The target is a PIN domain-containing protein from a Candidatus Woesearchaeota archaeon: MVVFLDTYAIVEIDTNNQRYRKYVLDSIDVATTIFNLSEVYFVYLKKFGEKEADEIYEIVKVMVVPTDDDIIKEAMKFKLTHQKKRLSMADCIGYITALKLKAKFVTGDYASKELENVEFVR

The starting design is a 74-residue minibinder: SNPEQDAKDLLRYEKNKFKFRFYLGNIESQEDIEEFVRFIKRQQAPKFIPKLISYIRKNLDDEEVFENLVELLQ

The two are predicted to dock like this:
């Protein structure tokens, strides 16, 4: 089973939120995008500094799946259609990527909560 | 020695490090320790256990838990 982790989920898992325990099981494959990786790096730079940010970057990088042109274009159309939700570029690209993978989009961000194919965990 | 298999095992170790950090951060009981050991052993990559032990030593402050993990991994 494959799940997609957005920036929120990645940070919560790495800061030991037990509510995410089912996503670290051996039977679960995790995926994310380079845009979520970029956001995770920024979060860690701000909260913990460069050493910790460099470490989490290398750990999460191996979970990154490719983002092709079609995903980007579809994600930006999705963002335009749903602009009242104020979803970030990374959220929209991640959401469309998750659909292409037939993976649930795992997040604790309220902006995404009501979308189809979302597992909301907080 | 099989370099292709070693490369696959190294990749598996690297891909699991995100999950290893969660297990390490959430050890509260002997059952948590044993569950983590079972997870590690299911990866079937024994050549990289010393590398994992080195990582655990740097990222776990509890000496008793560390020694228990090392004993169970042998």
């Amino acid at each position: 089973m494959v799940v997609f982790l957005d920036t929120y989920a990645i940070v919560e898992i790495d800061t030991n939120n037990q509510r995410y325990r089912k996503y670290v099981l051996d039977s679960i494959d995790v995926a994310t995008t380079i845009f979520n990786l970029s956001e995770v790096y920024f979060v860690y730079l701000k909260k913990f500094g460069e050493k910790e940010a460099d470490e989490i970057y290398e750990i999460v990088k191996v979970m990154v799946v490719p983002t092709d042109d079609d995903i980007i274009k579809e994600a930006m159309k999705f963002k335009l259609t749903h602009q009242k939700k104020r979803l970030s570029m990374a959220d929209c690209i991640g959401y469309i990527t998750a659909l292409k993978l037939k993976a649930k989009f795992v997040t604790g961000d309220y902006a995404s909560k009501e979308l189809e194919n979302v597992e909301f965990v907080r | 020695s099989n370099p292709e298999q070693d490369a696959k095992d190294l990749l598996r170790y690297e891909k699991n490090k995100f999950k290893f950090r969660f297990y390490l951060g959430n050890i509260e009981s002997q059952e948590d320790i044993e569950e983590f050991v079972r997870f590690i052993k299911r990866q079937q990559a024994p050549k990289f256990i010393p590398k994992l032990i080195s990582y655990i030593r740097k990222n776990l402050d509890d000496e008793e838990v560390f020694e228990n993990l090392v004993e169970l991994l042998q």

All structures and binding outcomes here come from computation, not measurement.

The binder's first helix lays Phe18 on a hydrophobic patch of the target, with Phe22 alongside and Lys19 and Arg21 making polar contacts. Its second helix meets two charged target residues, Arg21 and Asp26. Each mutant is built on and compared with the template, meaning the best design so far. All replacements are in the binder.

## Mutant 1

The first mutant combines p.Phe22Leu and p.Glu35Val. Phe22 rests against target Ile13, Asn16, Asn17, Arg21 and Val24, while Glu35, in helix 2, forms a salt bridge with target Arg21. Predicted binding is far weaker. The binder cannot be placed reliably, so its contacts offer no explanation.

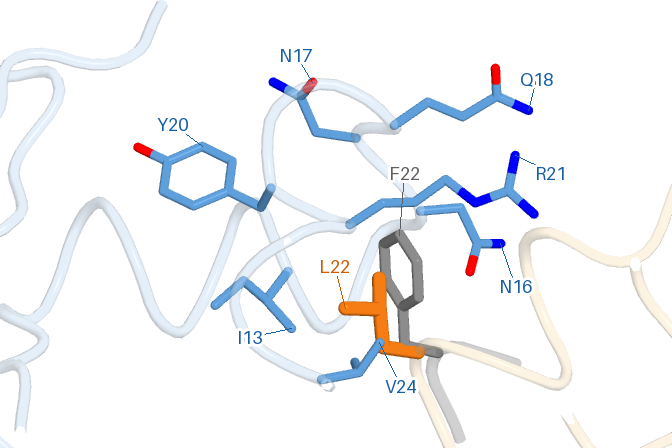
Replacement p.Phe22Leu, with the old side chain gray, the new one orange, and target residues including Ile13, Arg21 and Val24 blue. Dashes in these pictures mark polar contacts in a single prediction; a bond that most other predictions lack is treated as absent in the text.

## Mutant 2

Here p.Tyr23Phe alters a helix 1 residue that grazes target Arg21 and Val24, and p.Glu35Arg reverses the charge paired with that arginine. The mutant is inferior by the score. Phe23 still grazes Val24, but Arg35 sets one positive charge beside another, a likely source of repulsion.

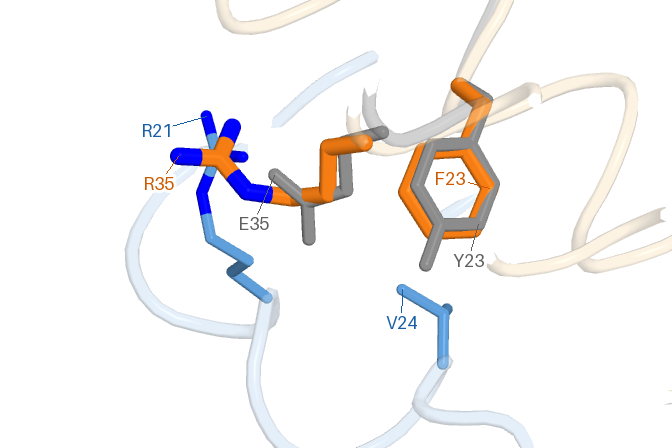
Replacements p.Tyr23Phe and p.Glu35Arg beside target Arg21 and Val24.

## Mutant 3

In helix 2, p.Phe39Leu and p.Arg42Val replace a ring lying against target Asp26 and an arginine salt-bridged to it. Predicted binding is weaker. Leu39 keeps its contact, whereas Val42 hardly reaches the aspartate, suggesting that the lost charge pair matters.

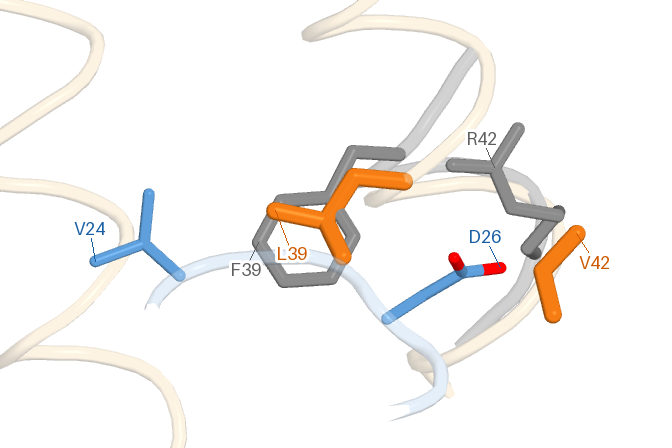
Replacements p.Phe39Leu and p.Arg42Val near target Val24 and Asp26.

## Mutant 4

This mutant carries p.Gly25Pro, where helix 1 brushes target Asn16, and p.Arg42Tyr, at the bridge to target Asp26. By the score it is far inferior. Pro25 still brushes Asn16, and Tyr42 finds no lasting partner. Both the missing bridge and proline's tendency to distort helices may contribute.

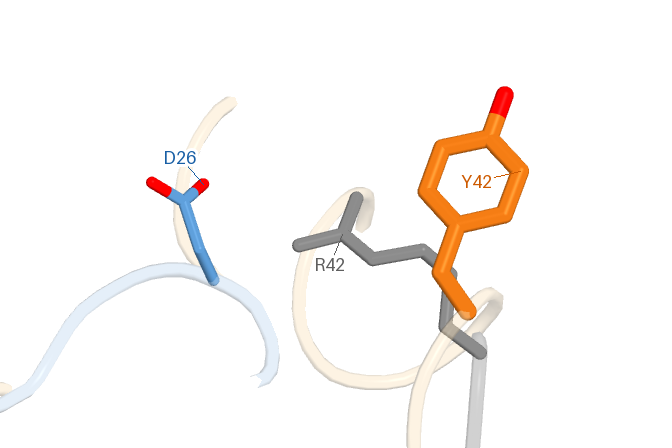
Replacement p.Arg42Tyr with target Asp26.

## Mutant 5

Helix 1 receives p.Lys8Glu and p.Asn26Ser. Lys8 has no stable target contact, while Asn26 touches target Asn16 and hydrogen-bonds to target Gln18. Predicted binding is stronger, and both replacements enter the template. Ser26 keeps the hydrogen bond with a smaller side chain, Glu8 stays off the interface, and binder Phe22 now also meets Gln18. Other contacts are lost, however, and neither replacement can be credited alone.

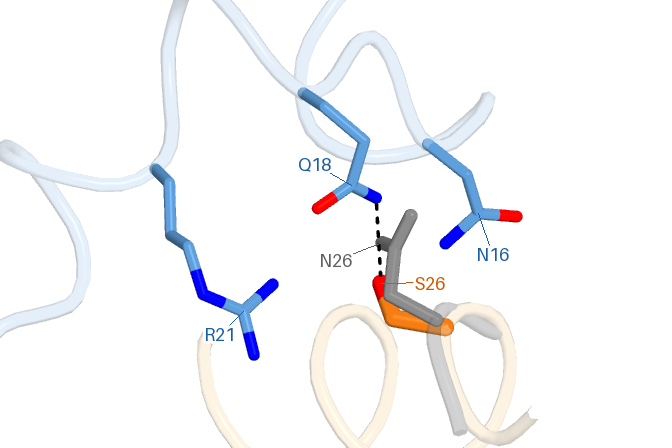
Replacement p.Asn26Ser among target Asn16, Gln18 and Arg21.

## Mutant 6

Next come p.Lys19Ile and p.Asp32Gln. Lys19 lies along target Val24 and hydrogen-bonds to the backbone of target Leu25 and Ile28; Asp32, in helix 2, skims target Arg21. The result is much weaker predicted binding. Gln32 still skims the arginine and Ile19 retains Val24, but the backbone bonds vanish, as do the contacts of binder Phe39 and Arg42 with target Asp26. Lysine's amino group probably secures this target loop in a way a hydrocarbon cannot.

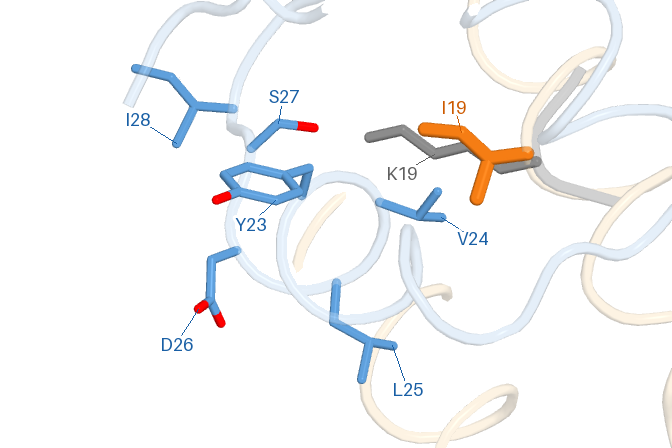
Replacement p.Lys19Ile beside target residues Tyr23 through Ile28.

## Mutant 7

The single replacement p.Gln44Val changes a loop residue with no persistent target contact. It is superior by the score and is carried forward. Val44 makes no persistent contact either, so the interface does not explain the gain.

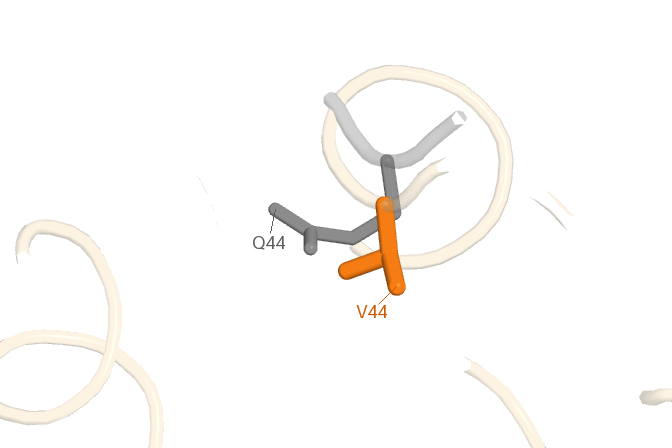
Replacement p.Gln44Val, with no target residue near enough to draw.

## Mutant 8

With p.Arg21Phe, an aromatic ring replaces the binder arginine that pairs with target Asp14 and leans on target Ile59. Predicted binding becomes far weaker, and no dependable pose emerges. A ring might suit the isoleucine but cannot complement the aspartate, so the charge is probably important.

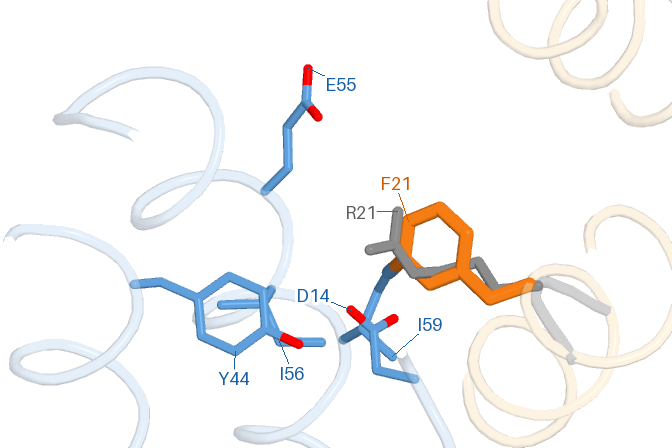
Replacement p.Arg21Phe with target residues including Asp14, Glu55 and Ile59.

## Mutant 9

Replacement p.Phe39Asp exchanges the ring resting on target Asp26 for a carboxylate. This mutant is far inferior by the score. Two negative charges now sit close together and presumably repel, and binder Phe22 loses a backbone hydrogen bond to target Asn16.

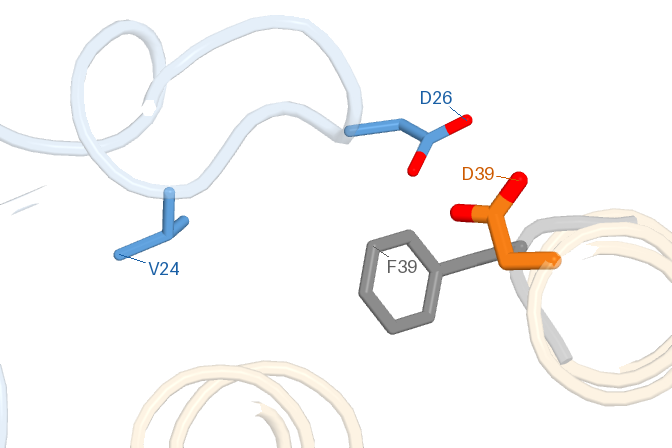
Replacement p.Phe39Asp near target Val24 and Asp26.

## Mutant 10

In helix 1, p.Lys17Met accompanies p.Phe22Leu. Lys17 touches target Ile59, and Phe22 spans target Ile13, Asn16, Gln18, Arg21 and Val24. Together they give much weaker predicted binding. Met17 retains Ile59, while Leu22 reaches only target Ile13, Val24 and Leu25. Leucine seems unable to cover the polar rim as the broad ring does, though its effect is not isolated.

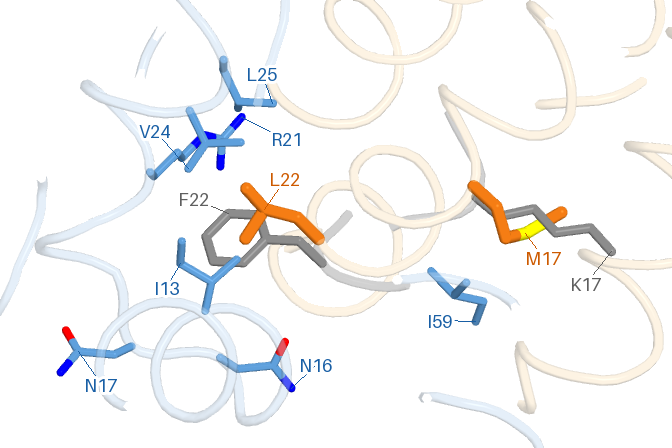
Replacements p.Phe22Leu and p.Lys17Met with target residues including Ile13, Val24, Leu25 and Ile59.

## Mutant 11

Here p.Lys19Ile, at the lysine bonded to the target's loop backbone, joins p.Phe39Trp, which enlarges the ring on target Asp26. The pair is far inferior by the score. Ile19 keeps only target Val24, Trp39 shifts to target Leu25, and binder Arg42 loses its salt bridge. The resemblance to mutant 6 points toward the missing lysine, although tryptophan's bulk may contribute.

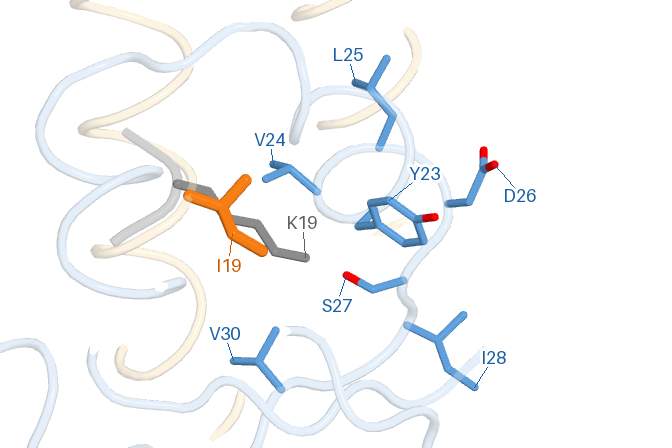
Replacement p.Lys19Ile with target Tyr23 through Ile28 and Val30.

## Mutant 12

On its own, p.Phe18Leu shrinks the side chain nestled among target Leu5, Ile10, Ile13, Ile59 and Met63. Predicted binding is essentially unchanged, and the template keeps Phe18. Leu18 gives up Leu5 and Ile10, holds the others and adds target Asp14. Hydrophobicity apparently matters more here than aromaticity.

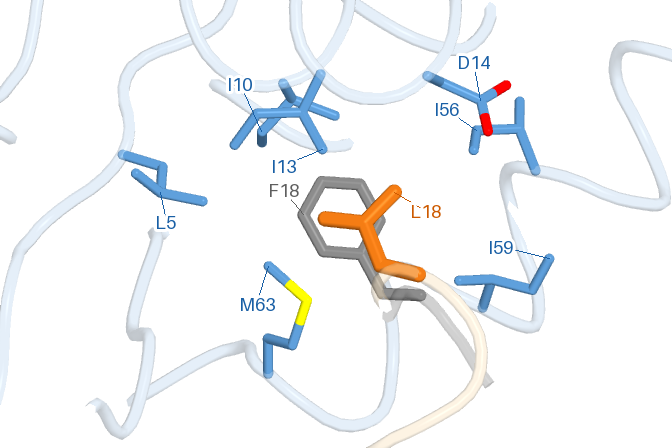
Replacement p.Phe18Leu amid target residues including Ile13, Asp14, Ile59 and Met63.

## Mutant 13

Replacement p.Phe39Tyr adds a hydroxyl to the ring on target Asp26, and p.Tyr55Phe removes one from a helix 3 ring that just reaches target Ile59. The mutant is superior by the score and becomes the template. Tyr39 stays on Asp26, Phe55 settles against Ile59, and binder Lys19 gains a hydrogen bond to the Asp26 backbone. Each ring plausibly matches the polarity of its surroundings better, but their contributions cannot be separated.

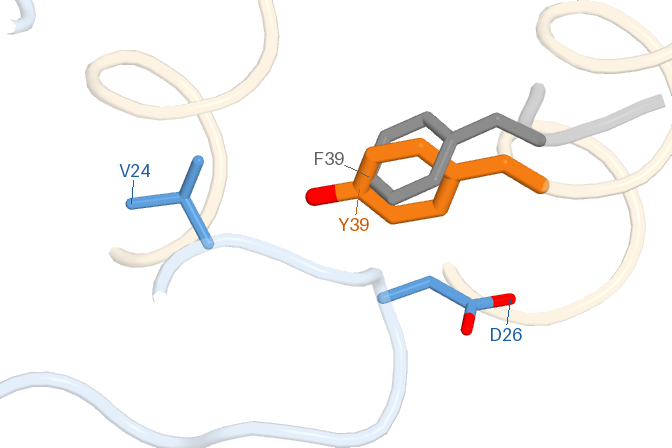
Replacement p.Phe39Tyr beside target Val24 and Asp26.

## Mutant 14

Both central rings change with p.Phe18Tyr and p.Phe22Leu. Phe18 occupies the hydrophobic patch, and Phe22 extends from target Ile13 and Val24 to the polar rim. Predicted binding is far weaker. Tyr18 hydrogen-bonds to the backbone of target Ile10 but leaves Ile13 and Val60, and Leu22 lacks contact with target Asn16 and Gln18. Burying a hydroxyl may be costly, yet the other Leu22 mutants fare poorly without it.

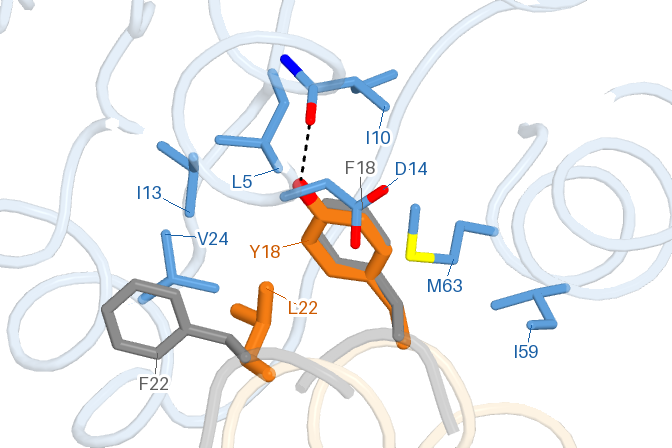
Replacements p.Phe18Tyr and p.Phe22Leu with target residues including Ile10, Ile13 and Val24.

## Mutant 15

This mutant pairs p.Phe18Arg, in the hydrophobic patch, with p.Ser26Ala, at the hydrogen bond to target Gln18. By the score it is greatly inferior. Its placement on the target is uncertain. A charge among nonpolar side chains is the likeliest cause, though the serine hydroxyl is also gone.

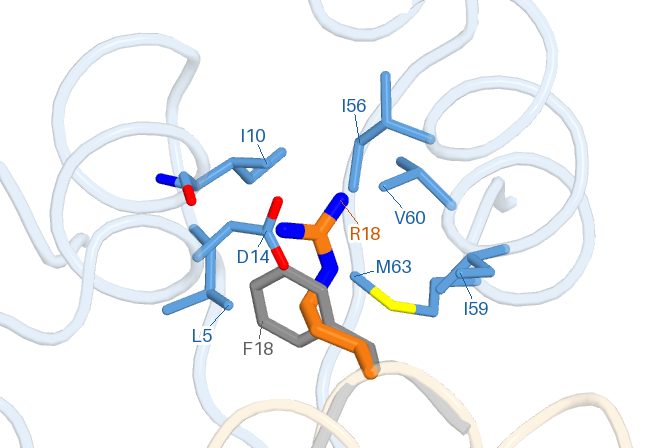
Replacement p.Phe18Arg laid onto the template's pose, with target residues including Leu5, Ile10, Ile59 and Met63.

## Mutant 16

Replacement p.Gly25Leu adds a side chain where glycine lightly touches target Asn16, while p.Lys58Ala shortens a helix 3 lysine paired with target Glu55. Predicted binding stays about level, and neither is kept. Binder Leu25 lies against Asn16 and makes a backbone hydrogen bond to it, whereas Ala58 has no lasting contact. The gain and loss may cancel, or both may be small.

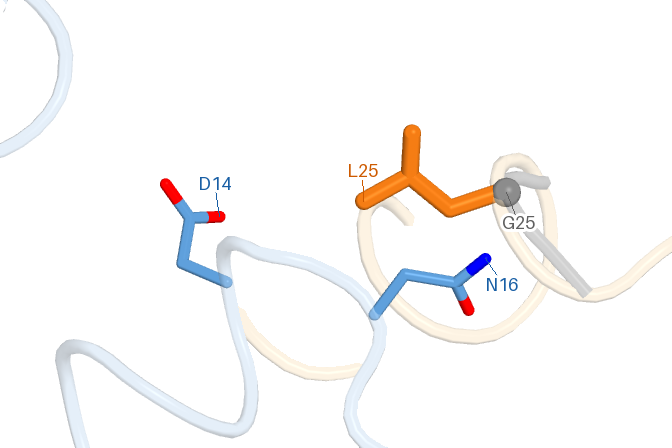
Replacement p.Gly25Leu near target Asp14 and Asn16.

## Mutant 17

Replacements p.Lys19Gly and p.Arg42Ala remove the lysine bonded to the backbone of target Leu25, Asp26 and Ile28 and the arginine paired with Asp26. Far weaker predicted binding follows. Gly19 scarcely reaches target Val24, Ala42 has no steady partner, and the bridge from binder Glu35 to target Arg21 also breaks. The binder has probably lost much of its hold on this loop.

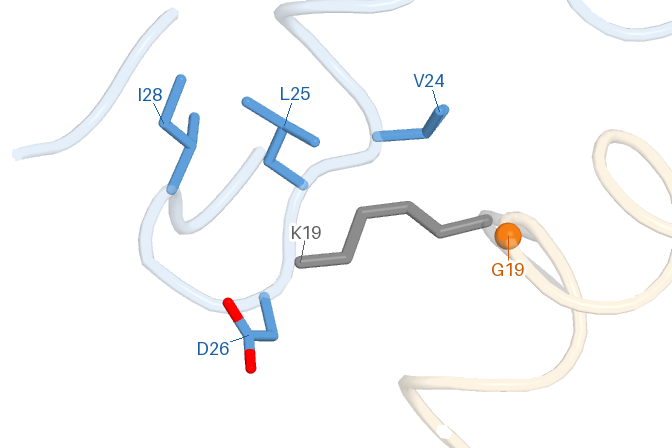
Replacement p.Lys19Gly with target Val24, Leu25, Asp26 and Ile28.

## The resulting design

The best design is mutant 13, which carries p.Lys8Glu, p.Asn26Ser, p.Phe39Tyr, p.Gln44Val and p.Tyr55Phe. It is far superior to the start by the score, and its interface is modelled with confidence.

Its sequence is: SNPEQDAEDLLRYEKNKFKFRFYLGSIESQEDIEEFVRYIKRQVAPKFIPKLISFIRKNLDDEEVFENLVELLQ

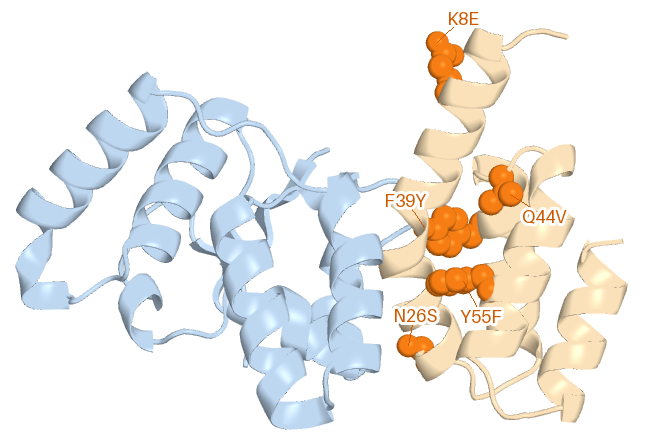
The final complex, with the target pale blue, the binder pale orange and side chains that differ from the start as orange spheres.

The predictions favor a hydrophobic center on helix 1. Binder position 18 takes phenylalanine or leucine against the patch around target Ile13, Ile59 and Met63. Position 22 appears to need phenylalanine's breadth, although leucine is only tested alongside other replacements. In helix 3, the best design adds Phe55 against target Ile59.

Around that center, the predictions favor matched polar partners: binder Lys19 for the target's loop backbone, binder Arg21 for target Asp14 and Glu55, binder Arg42 for target Asp26, and binder Glu35 for target Arg21. Serine at position 26 suits target Gln18, and tyrosine or phenylalanine at 39 suits target Asp26. They argue against charge at position 18, like charges facing target Arg21 or Asp26, uncharged residues at 19, 21 or 42, and possibly proline in helix 1.